# Design review: a minibinder against a thioesterase domain-containing protein

The starting design was a 65-residue minibinder that lay against its target, a thioesterase domain-containing protein from the Terrabacteria group, using one strand and one helix. No experiment stands behind the structures or binding outcomes described here; all are computed predictions.

Target sequence: MTEIPGLDGVLGVEHVELTADRVVVRFTIGAQHLQPFGIPHGGTYCTVHESTASLAGQIWLGTQGIVVGTNNSTDFIRQAKVGDTITTTATPIHRGRTQQLWHLESVGPDGKLVAQGQVRLANLDQPVPPEMVAQFEGR

Starting binder sequence: GRYVEYVVELENKKGERRRLRVVVPDTPSAVEFAELLVDAIVRQAKRKGYTVISRSVRKIEEEDR

This is the structural model for those sequences.
Amino acid sequence: MTEIPGLDGVLGVEHVELTADRVVVRFTIGAQHLQPFGIPHGGTYCTVHESTASLAGQIWLGTQGIVVGTNNSTDFIRQAKVGDTITTTATPIHRGRTQQLWHLESVGPDGKLVAQGQVRLANLDQPVPPEMVAQFEGR
Amino acid sequence: GRYVEYVVELENKKGERRRLRVVVPDTPSAVEFAELLVDAIVRQAKRKGYTVISRSVRKIEEEDR
Repeated sequence: MTEIPGLDGVLGVEHVELTADRVVVRFTIGAQHLQPFGIPHGGTYCTVHESTASLAGQIWLGTQGIVVGTNNSTDFIRQAKVGDTITTTATPIHRGRTQQLWHLESVGPDGKLVAQGQVRLANLDQPVPPEMVAQFEGR
Repeated sequence: GRYVEYVVELENKKGERRRLRVVVPDTPSAVEFAELLVDAIVRQAKRKGYTVISRSVRKIEEEDR
């Protein structure tokens, strides 16, 4: 059996602060984050923005339903380097009965913006399965 | 309080420390989810060599306190 955490685990995402109004995570650029020519893959930020917003929306929604991503728009602003610790923050733009919109910012160790964007979520009226939180265990 | 705050302090064998803070509205559904989430993150940290130093739960009036 392979030891495969969810995609966040593969990217080494560490949860720092998890509130209904703000989620903060971080990860350090390593080989798994790079595109073939040795610079960080833009998809890394898209993935972290998506998972960070989804977690934030799920915390806000609680067990009243489940959130699913419906759009991810991510701008790549500044190139990070191997060894940089990136901090990603999700803050809400809109949260309603059926949809949510979240703002994402990723900053490097100097606090300068490396990526930013928005993620839209749909709130589905379905029970939260126990397996949903297993992804934070790195399985 | 209007919110419930969970704080977990962790330390690995190298002495590196990690602090996790989770804050949710003080409602049954939010608290239920928060407890599942905190437990899952703590189990992940333990698999990476962390030990829980402290774990607290308290009611608070504002998220940013």

The binder's second strand paired with a target strand, R21 and V23 making backbone hydrogen bonds to target V16, L18 and A20. Binder R18 and R21 formed salt bridges with target E14 and E17. Alongside, the binder's first helix set F33 and L37 against the surface around target I59 and continued toward target F136 and E137.

## The paired strand and its surroundings

The first variant was R21E/R47M. Binder R21 had paired with target E17, and R47 had hydrogen-bonded to the backbone of target E137. Carrying both replacements, the binder was predicted to attach less firmly. No reliable placement emerged; repulsion between the new glutamate and E17 is one possible cause.

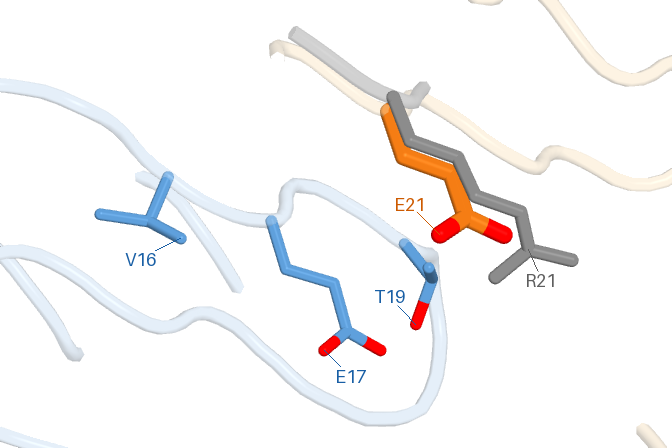
Binder R21E beside target V16, E17 and T19, with the old side chain gray, the new one orange and target residues blue. The close-ups each come from a single predicted structure, whose polar contacts are dashed; the text counts only contacts that most of the models share.

L20F/S29G changed a leucine resting on target H15 and L18 and a serine whose backbone bonded to target T63. Once these replacements were made, the modelled interaction was undermined. The binding mode was uncertain, and glycine may have loosened the helix.

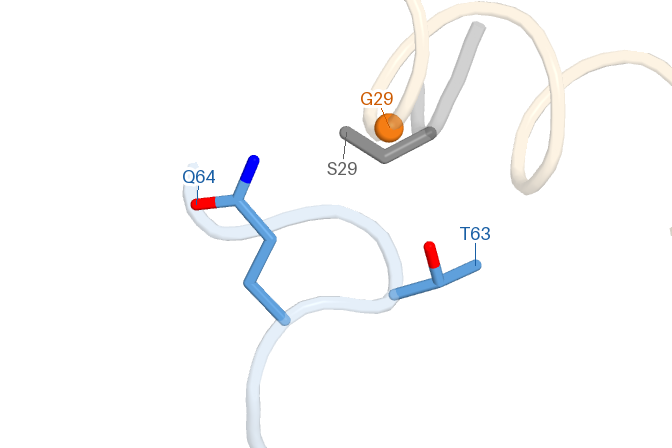
Binder S29G near target T63 and Q64.

R18K/L20F replaced the same leucine along with the arginine paired with target E14. Edited this way, the binder was expected to bind about as strongly as the start, which remained the running best. K18 only grazed E14 and F20 found no stable partner, while binder S29 gained bonds to target T63 and Q64, perhaps compensating.

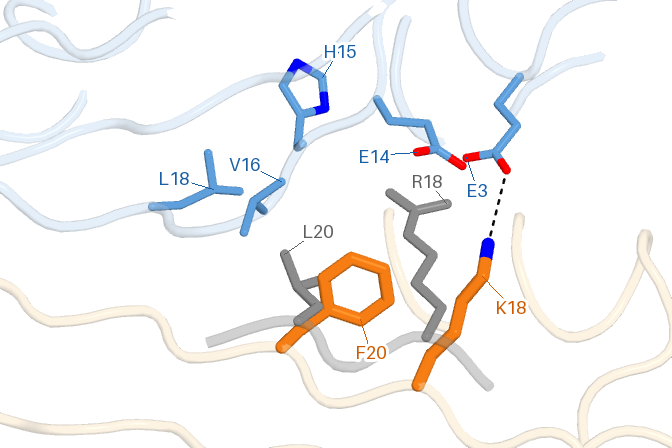
Binder R18K/L20F with target E14, H15 and L18.

In V22F/E63Y, the valine had touched target L18, and the loop glutamate had lain against target T19 and the like-charged D21. With this pair, the predicted grip was worse. The complex could not be placed reliably; phenylalanine may have crowded the paired strands.

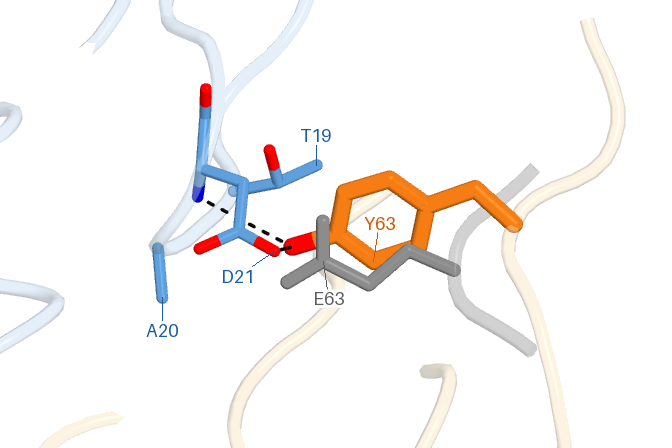
Binder E63Y beside target T19, A20 and D21.

## The helix face

A40M/K48R replaced an alanine against target V133 and E137 and a lysine with no lasting contact. Carrying it, the binder was predicted to attach more firmly, and it became the running best. The pose shifted: M40 met target F136, R48 brushed target G9 and G12, binder L36 moved onto F136, and binder R43 bonded to the backbone of target Q135 and F136. Methionine's flexible nonpolar chain plausibly suited the aromatic ring, though neither replacement was tested alone.

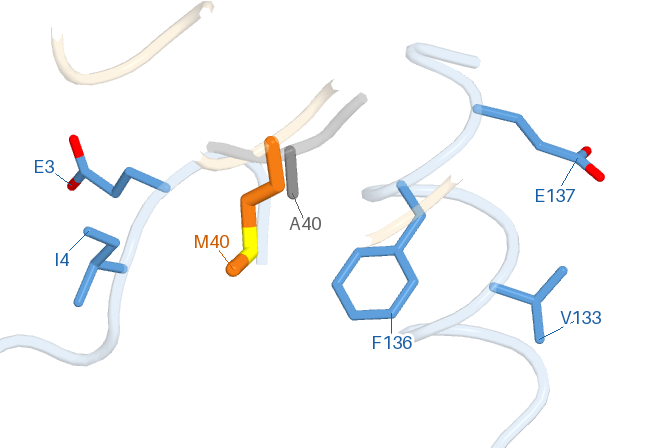
Binder A40M among target V133, F136 and E137.

On that background came F33I/Q44M. F33 had contacted target Q58, I59, T63 and F136, whereas Q44 had scarcely reached target E3. The computed interaction was preserved at about the level of the running best, and the pair was not kept. I33 lay against target I59, G62 and T63, and M44 reached target H15. Binder S29 and E32 gained contacts with T63 while R43 lost its bond to target Q135, possibly an even trade.

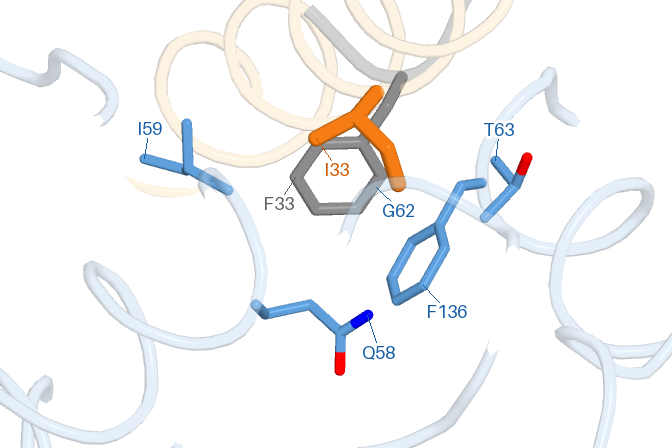
Binder F33I with target I59, G62, T63 and F136.

L37A/Q44R changed that same glutamine and a leucine seated among target L18, L55 and I59. So edited, the binder was expected to bind far less strongly. No dependable pose was found, but alanine probably left that hydrophobic patch unfilled.

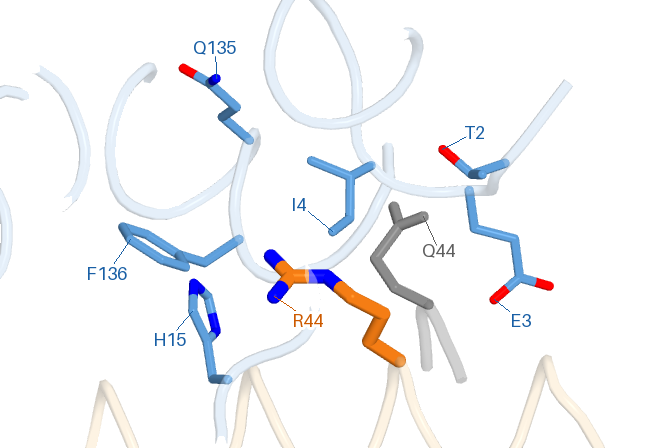
Binder Q44R near target E3, H15 and F136.

R21L/M40Y replaced the arginine paired with target E17 and the methionine on target F136. With these, the modelled grip was worse. L21 kept the backbone bonds and still touched E17, but without a salt bridge; Y40 contacted target P5, Q135 and F136. Either the lost charge pair or the bulkier ring could have been responsible.

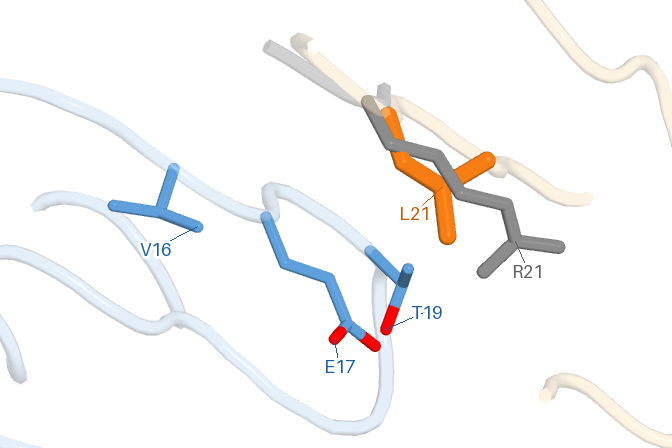
Binder R21L beside target V16, E17 and T19.

M40E/Q44S again changed the methionine on target F136, with the glutamine near target E3. This binder was predicted to attach far less firmly. Its position was unresolved, and a carboxylate would probably have suited the aromatic surface poorly, especially near acidic target residues.

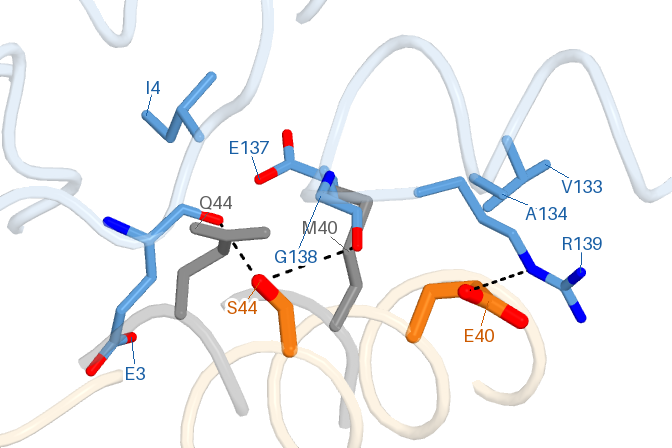
Binder M40E/Q44S with target E3, V133 and E137.

F33W/R43P replaced the phenylalanine over target I59 and the arginine bonded to the backbone of target Q135 and F136. Once it was made, the computed interaction was severely undermined. No credible pose remained. Proline likely disrupted the helix, and tryptophan may have been too large.

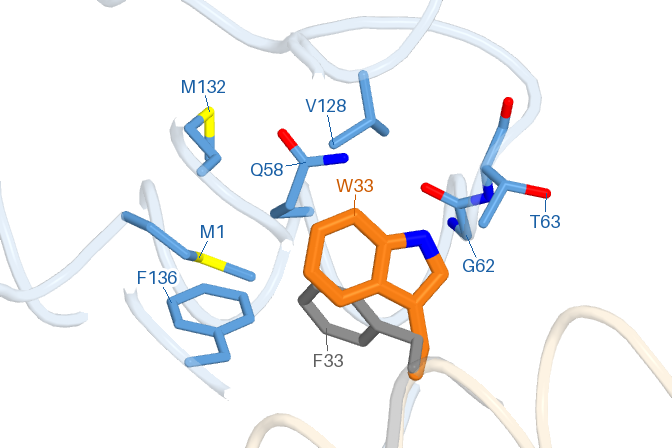
Binder F33W among target Q58, G62, T63 and F136.

## Strand side chains and the end of the helix

In R18N/V22E, the old residues had rested on target E14 and L18, respectively. The edited binder was expected to bind much less strongly. It had no trustworthy placement; putting a charge against nonpolar L18 and shortening the reach toward E14 were both plausible costs.

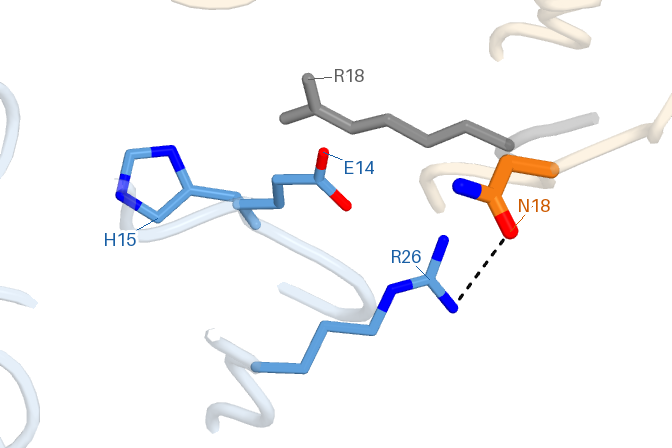
Binder R18N near target E14, H15 and R26.

L20H/R47N changed the leucine on target H15 and L18 and an arginine that, since the pose shift, had paired with target E3. The predicted grip was far worse. The new contacts could not be established, but losing both nonpolar cover and a salt bridge could explain this.

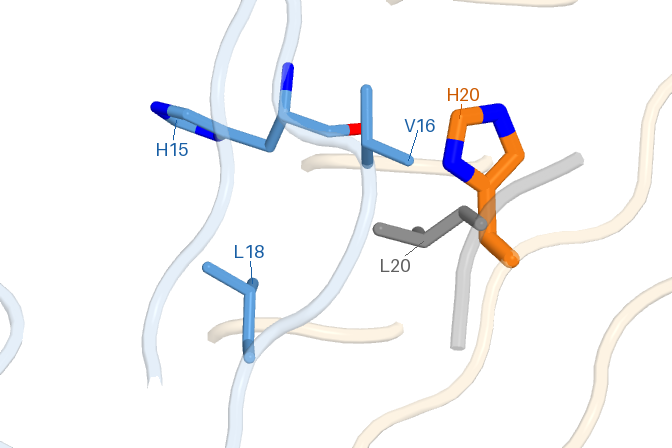
Binder L20H beside target H15, V16 and L18.

R18Q/R48Q exchanged two arginines, one against target E14 and one lightly touching target G9 and G12. Carrying the glutamines, the binder was predicted to attach far less firmly. No clear pose emerged, perhaps because this acidic part of the target favored positive partners.

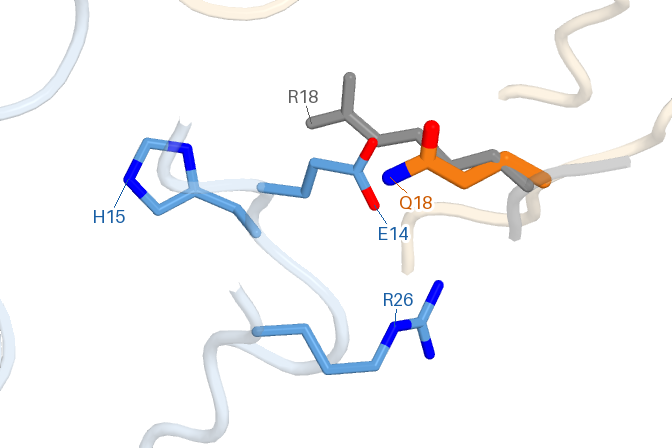
Binder R18Q with target E14, H15 and R26.

## The middle of the helix and its flanks

L37A/E63P replaced the leucine among target L18, L55 and I59 and the glutamate beside target T19 and D21. The modelled interaction was undermined. Neither new residue held a steady contact, although binder Y50 gained a hydrogen bond to target E14. Both variants containing L37A fared worse, suggesting that the leucine's bulk mattered.

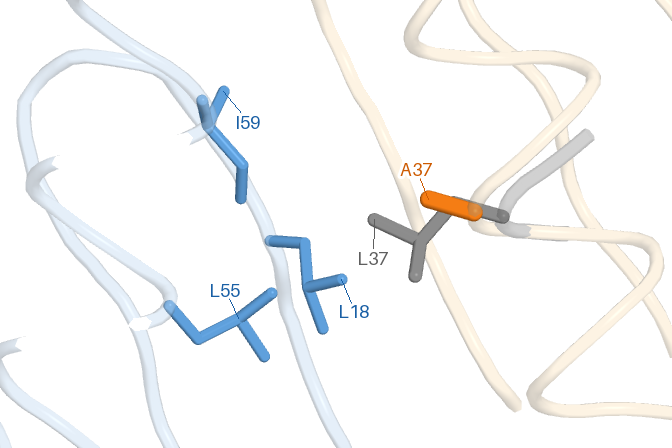
Binder L37A facing target L18, L55 and I59.

D39A/A45E altered two helix residues without lasting target contacts. Edited this way, the binder was expected to bind more strongly, and both replacements joined A40M/K48R in the running best. A39 still had no steady partner and E45 only skimmed target E14, so the contacts did not explain the gain.

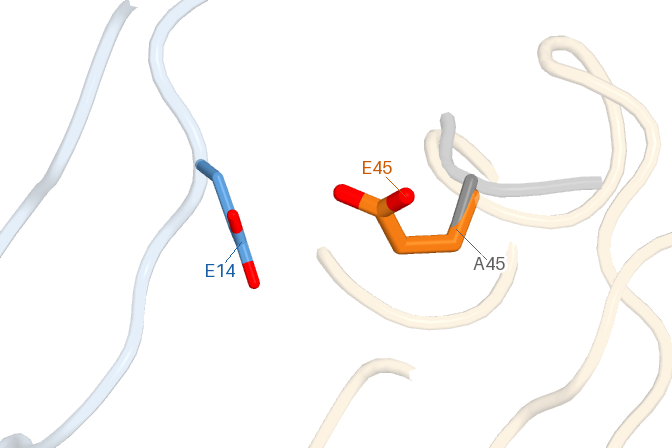
Binder A45E near target E14.

F33N/E45D changed that new glutamate and the phenylalanine lying on target Q58, I59 and T63. With this pair, the computed grip was far worse. The binding mode was uncertain; asparagine probably covered I59 poorly, and both new residues tend to be unfavorable within helices.

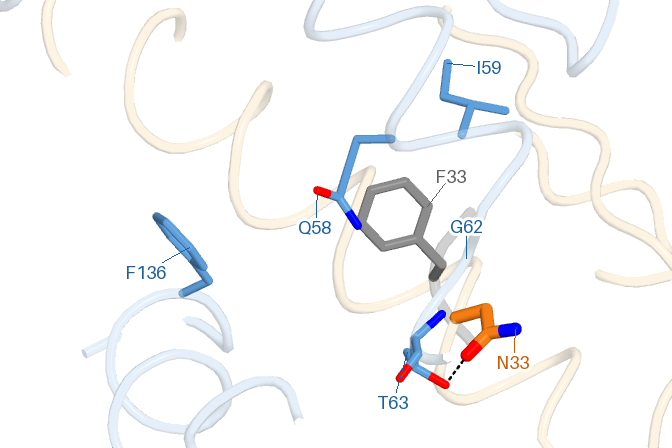
Binder F33N with target Q58, I59 and T63.

F33I/L36M replaced the same phenylalanine and the leucine against target F136. Carrying it, the binder was predicted to attach more firmly, and it became the running best. I33 met target I59, G62 and T63, M36 spanned target V133 and F136, and binder S29 and E32 gained contacts with T63. Because F33I had brought no net gain alongside Q44M, M36 may have made the difference, though the backgrounds also differed.

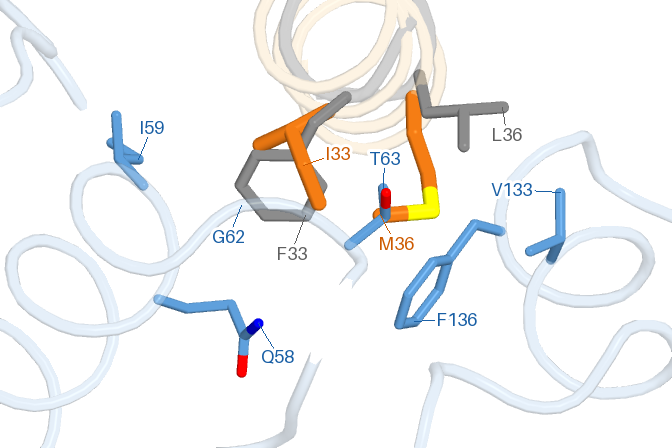
Binder F33I/L36M among target I59, G62, T63, V133 and F136.

## The whole interface

The best design combined F33I/L36M/D39A/A40M/A45E/K48R. It was predicted to bind far better than the start, with a confidently modelled interface.

Final binder sequence: GRYVEYVVELENKKGERRRLRVVVPDTPSAVEIAEMLVAMIVRQEKRRGYTVISRSVRKIEEEDR

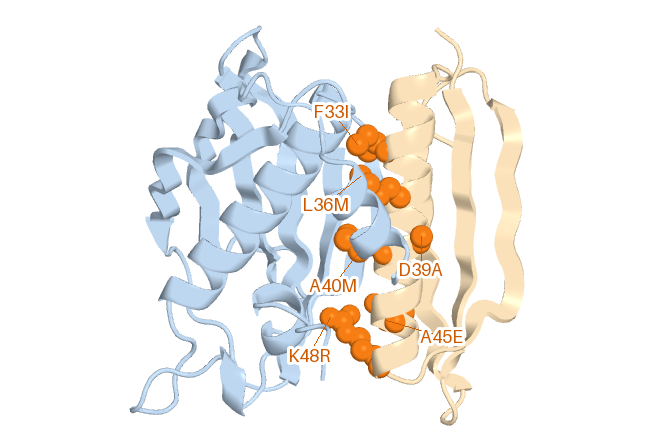
The final complex, with the target pale blue, the binder pale orange and side chains that differ from the start as orange spheres.

The predictions favored a binder strand paired with target V16 and L18, with arginines at binder positions 18 and 21 facing target E14 and E17, and moderately sized nonpolar residues at 20 and 22. On the helix they favored isoleucine at 33 over target I59, leucine at 37 among target L18, L55 and I59, and methionines at 36 and 40 around target F136. Polar contacts framed this core: binder S29 bonded to target T63, R43 and R47 paired with target E3, and R48 reached the backbone of target V13.

Since replacements always came in pairs, advice on single positions remains an inference. The predictions disfavored variants that removed the charge from interface arginines, shrank binder position 37, put polar or charged residues at 20, 22, 33 or 40, introduced larger rings at 22, 33 or 40, or placed glycine or proline in the helix.